# Annotated walk-through: a nanobody against the fogA carrier domain

The target is the carrier domain of the highly reducing polyketide synthase fogA from *Aspergillus ruber*.

Target sequence: SLNAAILRLIKKRFSNLILMPLEQIDERKALPQFGVDSMIASEFRTWFYTVFKVDIPFLDLMSAQKSLEGLAVVVEGKL

Starting nanobody, the first reference: QVQLQESGGGLVQAGGSLRLSCAASGNIYRLYIMGWYRQAPGKEREFVAAINRGGFANYADSVKGRFTISRDNAKNTVYLQMNSLKPEDTAVYYCASYSGKYWGQGTQVTVSS

Predicted complex (target, then binder):
């Protein structure tokens, strides 16, 4: 599905950003649980805009309520 | 533009300890995340541990409880304390950063039984 394809791209980018293999990334965990900080979040925000033309607010990427699954839903809704 | 230099590898008996260091130099301001991978002969390179600038660490399941990653941001240096070493920990250990873009040359760790 489109959502699954978006999630795969998001997970692959995130894997590179936090230096963890895809297999160890639970897409249901909130981003801060992986040690996402302001520097990593800024890099991720830029990537979302470059790839999808979707601006994800910086505070959402730092939010304890946002997961990679959640971000895939947001991206899908804004395409 | 970024150089990563590992040190601290060597030969150790099973149950022993080693501490690896990785010194970063060059254009270091973009080194948000640093970590360690390892590669045993005939195997794929394998994730060991990673740490962000604030000290939040992630570990491979195979090393949890035995290995500790830490960093000294003032020295731009990352450490891997390896305790309770096993023969299966034998590998070349590589320091890595940001999207796997920068890699050190590796340091050999050999754990004898």
């Amino acid at each position: 599905s489109l959502n699954a394809a978006i999630l795969r791209l998001i997970k692959k980018r995130f894997s590179n950003l936090i230096l963890m293999p895809l297999e160890q990334i639970d897409e249901r965990k909130a981003l801060p649980q992986f040690g996402v900080d302001s520097m990593i979040a800024s890099e991720f925000r830029t990537w979302f805009y470059t790839v999808f033309k979707v601006d994800i607010p910086f505070l959402d990427l730092m939010s304890a309520q946002k997961s990679l699954e959640g971000l895939a839903v947001v991206v899908e809704g804004k395409l | 533009q970024v150089q990563l230099q590992e040190s601290g590898g060597g030969l150790v008996q099973a149950g022993g300890s080693l501490r690896l260091s990785c010194a970063a130099s060059g254009n270091i301001y973009r080194l948000y995340i640093m970590g360690w991978y390892r590669q045993a002969p005939g195997k794929e390179r394998e994730f060991v541990a990673a740490i962000n600038r604030g000290g939040f660490a992630n570990y491979a399941d195979s090393v949890k409880g035995r290995f500790t990653i830490s960093r000294d941001n003032a020295k731009n240096t990352v450490y891997l304390q390896m305790n309770s070493l096993k023969p299966e920990d034998t590998a070349v250990y590589y320091c890595a950063s940001y999207s796997g873009k920068y890699w050190g040359q590796g340091t050999q760790v050999t754990v004898s039984s």

Residues are numbered sequentially along each chain. The structures and the effects on binding described here all come from computer prediction; none was measured in a laboratory.

## 1. N52G and Y98K

In the N52G, Y98K variant, the bond with the target was predicted to be much weaker than in the reference. The starting nanobody therefore remained the reference.

N52 lies in CDR2, where its side chain hydrogen-bonded to the backbone of the target's G35. Y98, in CDR3, packed against the target's E43 and hydrogen-bonded to it. The model gave no reliable placement for either new residue. Glycine has no side chain with which to replace the bond to G35, which may account for part of the loss. Lysine could in principle attract the negative E43, so charge alone does not explain the result, and the two substitutions cannot be separated.

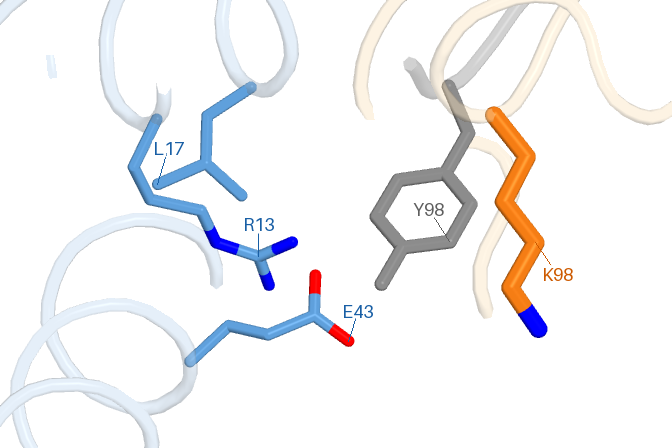
Close-up of Y98K, with the old side chain in gray, the new one in orange and the target's R13, L17 and E43 in blue. Throughout, dashed lines are the polar contacts of just the one model drawn; the discussion ignores those that don't recur across predictions.

## 2. N58V

N58V was flagged as probably much looser than the reference, which was kept unchanged.

N58 sits in CDR2. In the reference it packed on the target's M20, while its side chain hydrogen-bonded to the backbone of the target's F34. The position of V58 could not be predicted with confidence. Valine can still offer a greasy surface to M20, but its side chain cannot form hydrogen bonds. The likely cost was the lost bond to F34, an inference that puts the polar half of N58's role ahead of its packing.

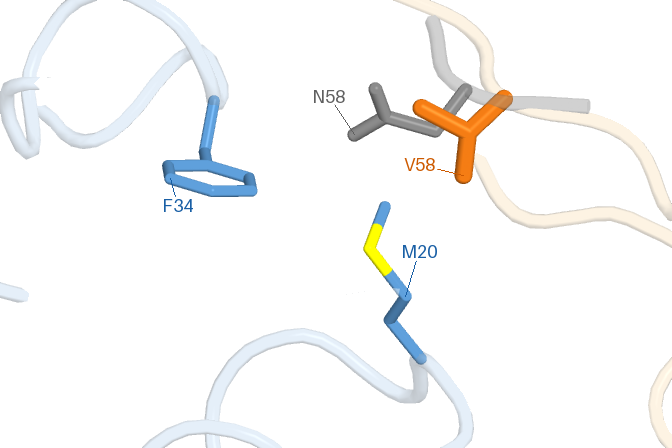
Close-up of N58V, with the target's M20 and F34 drawn.

## 3. R30G and Y32R

Two changes were made to the binder together, R30G and Y32R, and the predicted outcome for binding was essentially no change. The reference was not replaced.

Both residues belong to CDR1. R30 had formed a salt bridge with the target's E43, and Y32 had packed on the target's M39 and E43. In the variant, G30 had no steady contact with the target. R32, however, packed on M39 and I40 and formed a salt bridge with E43. The positive charge had in effect moved from position 30 to position 32, and this probably balanced the loss of R30. Because the changes came as a pair, the effect of each alone is unknown.

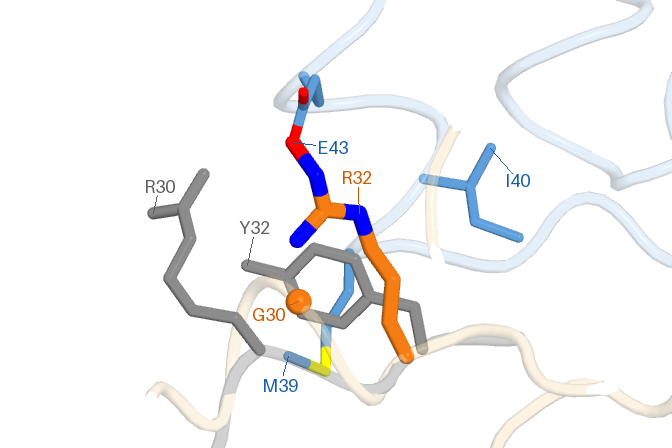
Close-up of Y32R and R30G, with the target's M39, I40 and E43 drawn.

## 4. N58K

The effect of N58K on binding was predicted to be strongly detrimental, and the reference stayed in place.

This substitution returned to the CDR2 position that packed on the target's M20 and hydrogen-bonded to the backbone of its F34. The model did not settle on a dependable position for K58. Unlike valine, lysine can form hydrogen bonds, so the ability to do so is evidently not enough here. Lysine is also longer than asparagine and carries a positive charge, and both features probably suit a site beside the nonpolar M20 poorly. Taken with N58V, the result suggests that this spot favors a side chain that is short, polar and uncharged.

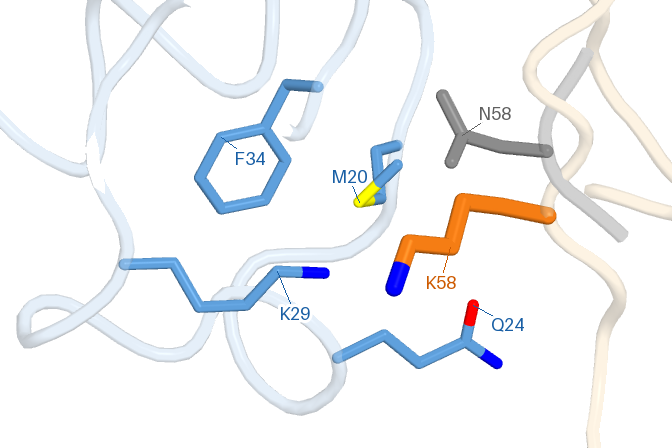
Close-up of N58K, with the target's M20, Q24, K29 and F34 drawn.

## 5. Y29H and S97N

The variant carrying Y29H and S97N behaved, by prediction, as a severely compromised binder. It was set aside and the reference retained.

Y29 is in CDR1 and S97 in CDR3. Neither did much at the reference interface: Y29 made only slight contact with the target's M39, and S97 only slight contact with its L19. Neither replacement could be placed reliably. Such small starting contacts do not explain so large a predicted drop, and nothing here shows which of the two substitutions was responsible.

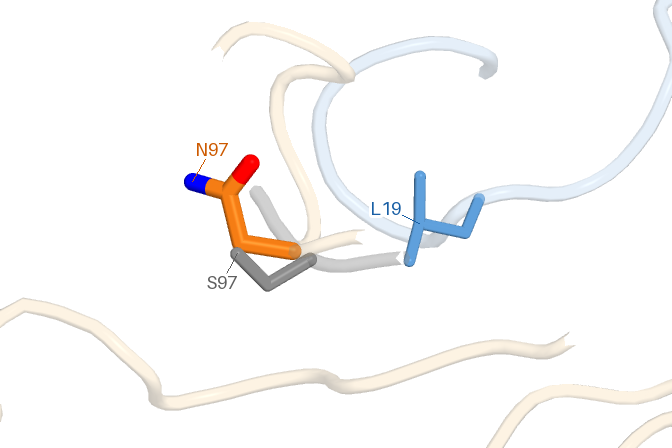
Close-up of S97N, with the target's L19 drawn.

## 6. Y32N and A50D

Upon Y32N and A50D, the complex with the target was predicted to form much less readily. The reference was unchanged.

Y32, in CDR1, had packed its ring on the target's M39 and E43. A50, in CDR2, had packed on the target's L19. The model was unsure where both new side chains would lie. Asparagine offers much less surface than tyrosine, and aspartate would bring a negative charge towards a leucine. Either change could plausibly be costly, but the pair does not reveal how the loss was divided.

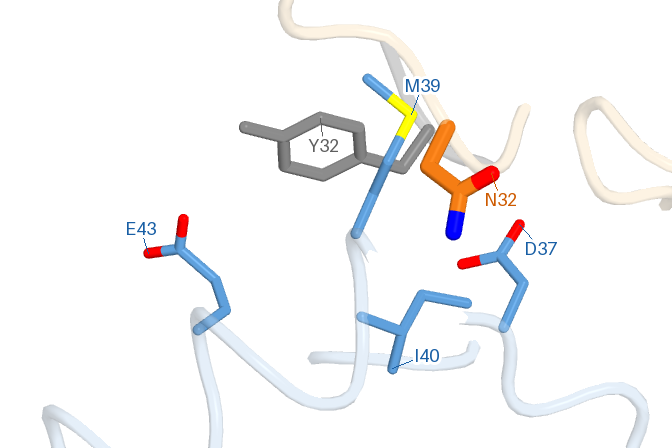
Close-up of Y32N, with the variant laid onto the earlier design's pose and the target's D37, M39, I40 and E43 drawn.

## 7. F56A

In the F56A variant, the bond with the target was predicted to be far weaker than in the reference, which was carried forward as before.

F56 is a CDR2 residue whose ring packed on three neighboring target residues, Q33, F34 and G35. No trustworthy position was found for A56. Alanine keeps only a single methyl group where phenylalanine had a broad aromatic ring, so most of that packing surface would be missing. This is the probable reason for the decline. As the only substitution in the variant, F56A points directly to the value of a large side chain here.

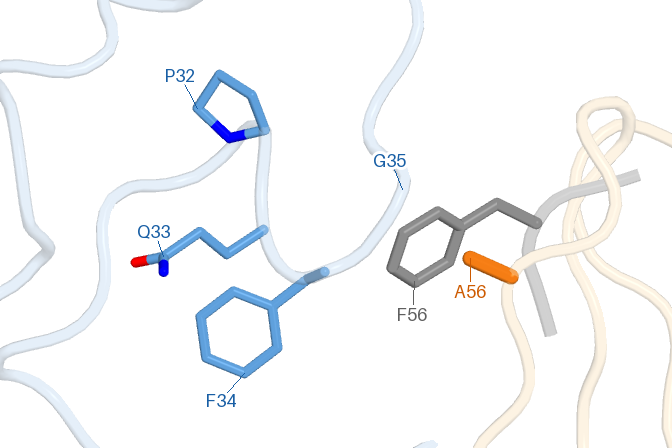
Close-up of F56A, with the target's P32, Q33, F34 and G35 drawn.

## 8. S97Y

S97Y was flagged as probably indistinguishable from the reference, so the reference stayed.

At this CDR3 position, serine had made only marginal contact with the target's L19, and the much larger tyrosine did no more. Elsewhere, the binder's F47 gained packing on L19, and its Y98 gained a hydrogen bond to the target's R13. These additions brought no predicted benefit overall. The likely lesson is modest: a bulky side chain is tolerated at position 97, but its size is not put to use against the target.

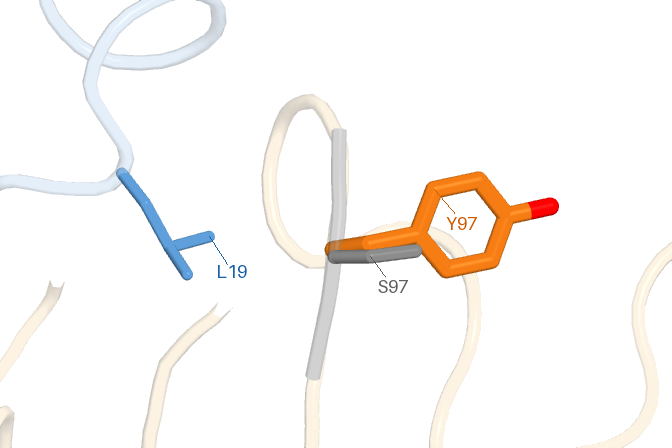
Close-up of S97Y, with the target's L19 drawn.

## 9. A96Q

One change was made to the binder, A96Q, and the predicted outcome for binding was a decline. The reference held its place.

A96, in CDR3, had packed its small nonpolar side chain on the target's L19. The model could not say with confidence where Q96 would go. Glutamine is both larger and polar, so it is probably a poorer partner for a leucine at a place where alanine already fitted.

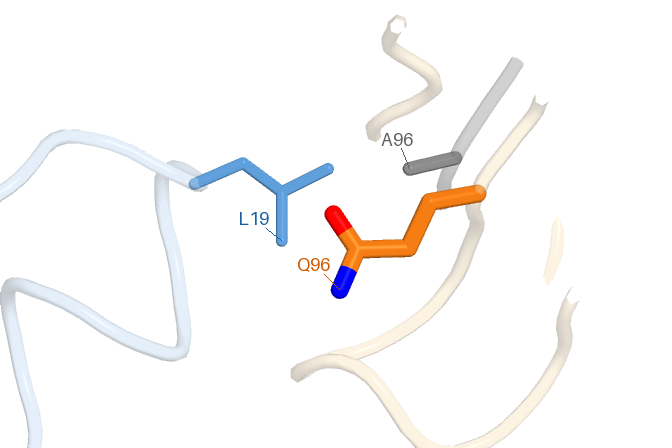
Close-up of A96Q, with the target's L19 drawn.

## 10. S99G

The effect of S99G on binding was predicted to be strongly detrimental, and the reference was retained.

S99 lies in CDR3 and had several links to one target residue, N16. It packed on N16, its side chain hydrogen-bonded to N16's backbone, and the two backbones were also hydrogen-bonded to each other. The placement of G99 was uncertain. Glycine retains a backbone but has no side chain, so it could not supply the side-chain bond or the same packing. That loss probably contributed to the result.

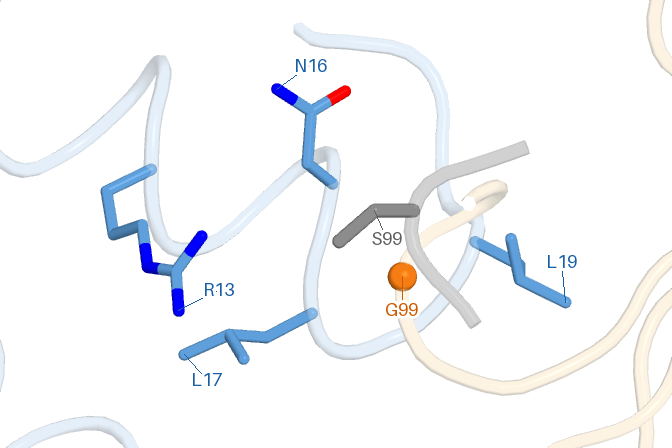
Close-up of S99G, with the target's R13, N16, L17 and L19 drawn.

## 11. R30T and Y59F

The variant with R30T and Y59F behaved as a compromised binder in the prediction, and the reference was kept.

R30, in CDR1, had formed a salt bridge with the target's E43. Y59, in CDR2, had made only slight contact with the target's Q24. Neither T30 nor F59 was placed reliably. Threonine is uncharged and cannot form the salt bridge, which may explain some of the decline. In the earlier R30G variant, an arginine at position 32 had supplied a replacement charge; here there was none. A contribution from Y59F cannot be excluded.

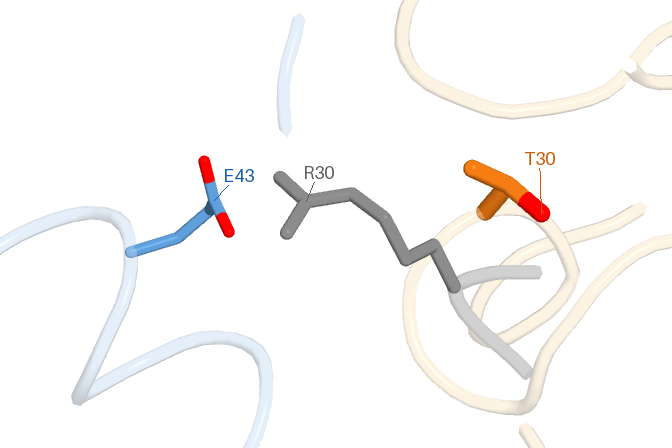
Close-up of R30T, with the variant laid onto the earlier design's pose and the target's E43 drawn.

## 12. M34V

Upon M34V, the complex with the target was predicted to form less readily, and the reference did not change.

M34 is in CDR1 and made only the slightest contact with the target's L19. V34 had no dependable predicted position. Both side chains are nonpolar, although valine is shorter. The contacts do not explain why this mild substitution should matter.

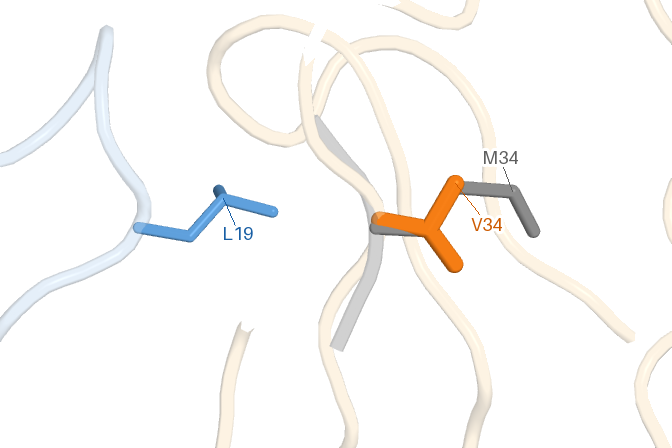
Close-up of M34V, with the target's L19 drawn.

## 13. Y32N and Y98K

In the Y32N, Y98K variant, the bond with the target was predicted to be weaker than in the reference, which was again retained.

Both substitutions had appeared before, each with a different partner. Y32 packed on the target's M39 and E43, while Y98 packed on E43 and hydrogen-bonded to it. The model placed neither N32 nor K98 with confidence. Together the changes removed two aromatic rings from around E43, a likely source of the loss, though the share belonging to each remains unresolved.

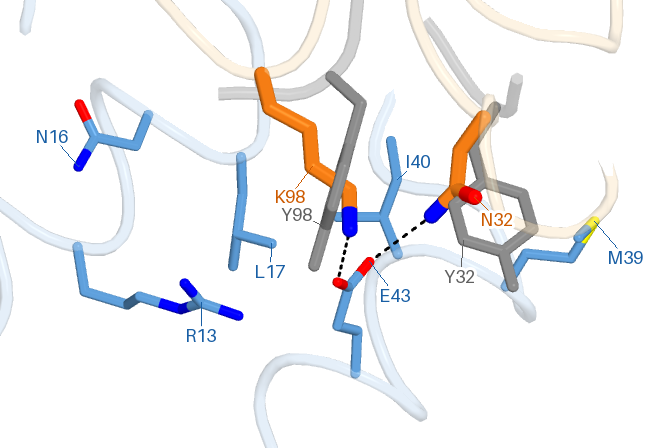
Close-up of Y32N and Y98K, with the target's R13, N16, L17, M39, I40 and E43 drawn.

## 14. Y32F

Y32F was flagged as probably tighter than the reference, and this variant became the new reference.

Phenylalanine differs from tyrosine only in lacking the hydroxyl group. F32 packed on the same two target residues as Y32 had, M39 and E43. The old hydroxyl had made no listed hydrogen bond to the target, so little was given up by removing it. A fully nonpolar ring probably suits the neighborhood of M39 slightly better, although the unchanged contacts do not prove it.

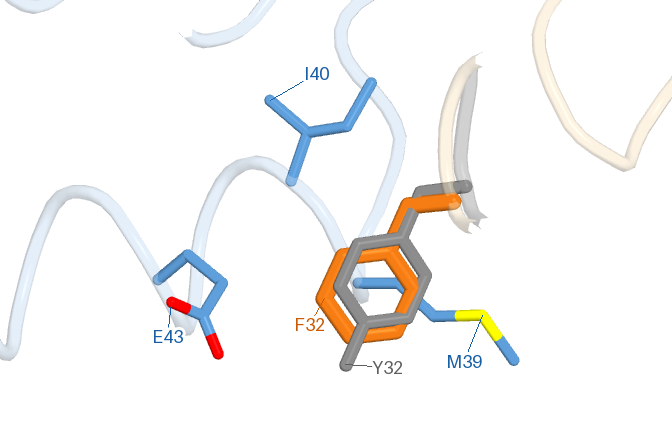
Close-up of Y32F, with the target's M39, I40 and E43 drawn.

## 15. G54K and S99W

Two changes were made to the new reference, G54K and S99W, and the predicted outcome for binding was a steep decline. The Y32F design remained the reference.

G54, in CDR2, had no steady contact with the target. S99, in CDR3, packed on the target's N16 and shared a backbone-to-backbone hydrogen bond with it. Neither K54 nor W99 was placed reliably. Tryptophan is far bulkier than serine and may have been hard to accommodate, but the accompanying lysine prevents a firm conclusion about position 99.

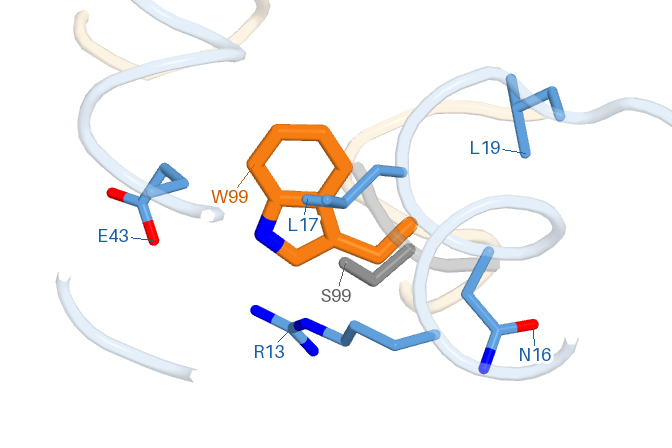
Close-up of S99W, with the target's R13, N16, L17, L19 and E43 drawn.

## 16. S99Y

The effect of S99Y on binding was predicted to be strongly favorable, and the variant became the reference, with Y32F still in place.

S99 had touched only the target's N16. Y99 packed on R13, N16, L17 and E43, and hydrogen-bonded to both R13 and E43. F32 also gained packing on L17. There were losses too: R30's salt bridge with E43, A96's packing on L19 and Y98's hydrogen bond to E43 all disappeared. The gain probably reflects tyrosine's combination of a broad ring and a polar hydroxyl, which together engaged more of the target than serine could.

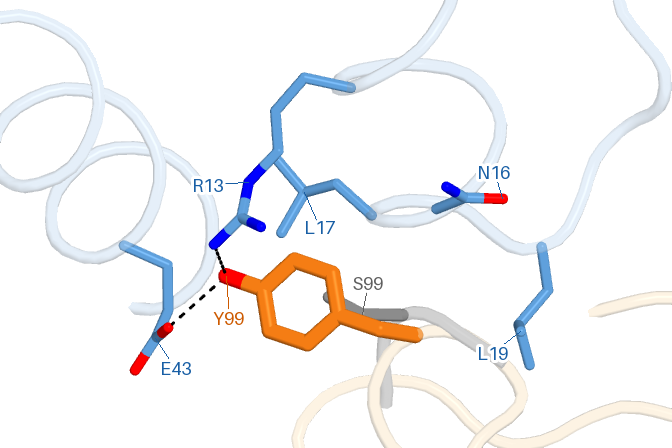
Close-up of S99Y, with the target's R13, N16, L17, L19 and E43 drawn.

## 17. I28S and K101L

The variant with I28S and K101L behaved as an improved binder in the prediction, and it replaced the reference.

I28 is in CDR1 and K101 in CDR3. Neither had steady contact with the target, and neither did S28 or L101. The visible changes were elsewhere: Y29 now packed on the target's M39 and E43 and hydrogen-bonded to E43, while R53 lost its packing on M39. The benefit may have come indirectly through Y29, but the contacts do not show how, or which substitution mattered.

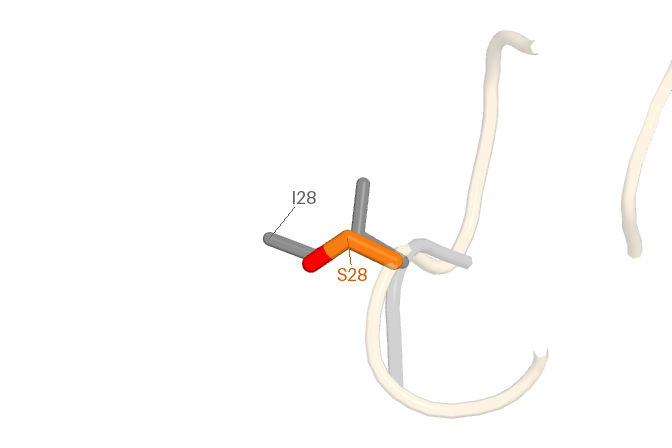
Close-up of I28S, with no target residue close enough to be drawn.

## The final design

The overall best was this last variant, which carries I28S, Y32F, S99Y and K101L. It was predicted to bind far better than the starting nanobody.

Final sequence: QVQLQESGGGLVQAGGSLRLSCAASGNSYRLFIMGWYRQAPGKEREFVAAINRGGFANYADSVKGRFTISRDNAKNTVYLQMNSLKPEDTAVYYCASYYGLYWGQGTQVTVSS

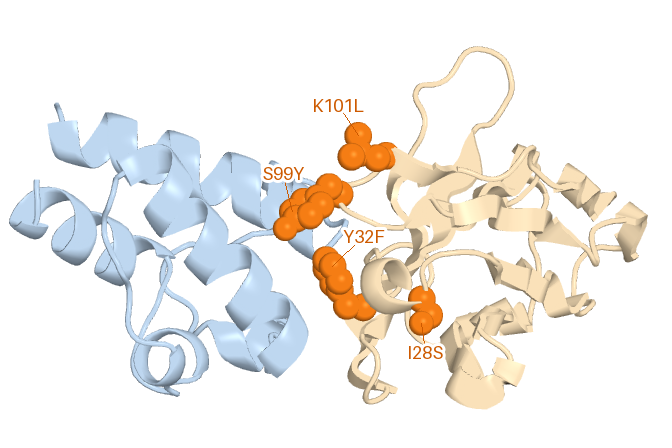
The whole final complex, with the target in pale blue, the binder in pale orange and the side chains that differ from the start shown as orange spheres.

## What this target wants from a binder

The predictions favor a tyrosine at binder position 99, where it can pack among the target's R13, N16, L17 and E43 and hydrogen-bond to the two charged residues. Glycine was much poorer there. Tryptophan also fared badly, but only alongside G54K, so its own effect is uncertain.

At position 32, a flat nonpolar ring is favored against the target's M39. Arginine was tolerated when R30 was removed with it, while asparagine appeared only in losing pairs. Position 56 needs a large aromatic side chain to cover Q33, F34 and G35. Position 58 calls for asparagine, which reaches the backbone of F34; both a nonpolar valine and a long, charged lysine were predicted to be costly. N52 is probably worth keeping for its bond to the backbone of G35, though it was tested only alongside Y98K.

Near the target's L19, the predictions advise against enlarging A96 into a polar side chain, and against trimming M34, for reasons that are less clear. A positive charge near E43 helped some designs, but the final one did without R30's salt bridge once Y99 and Y29 engaged that residue. Finally, residues away from the interface deserve attention: I28S and K101L touched nothing on the target, yet together they accompanied a predicted gain.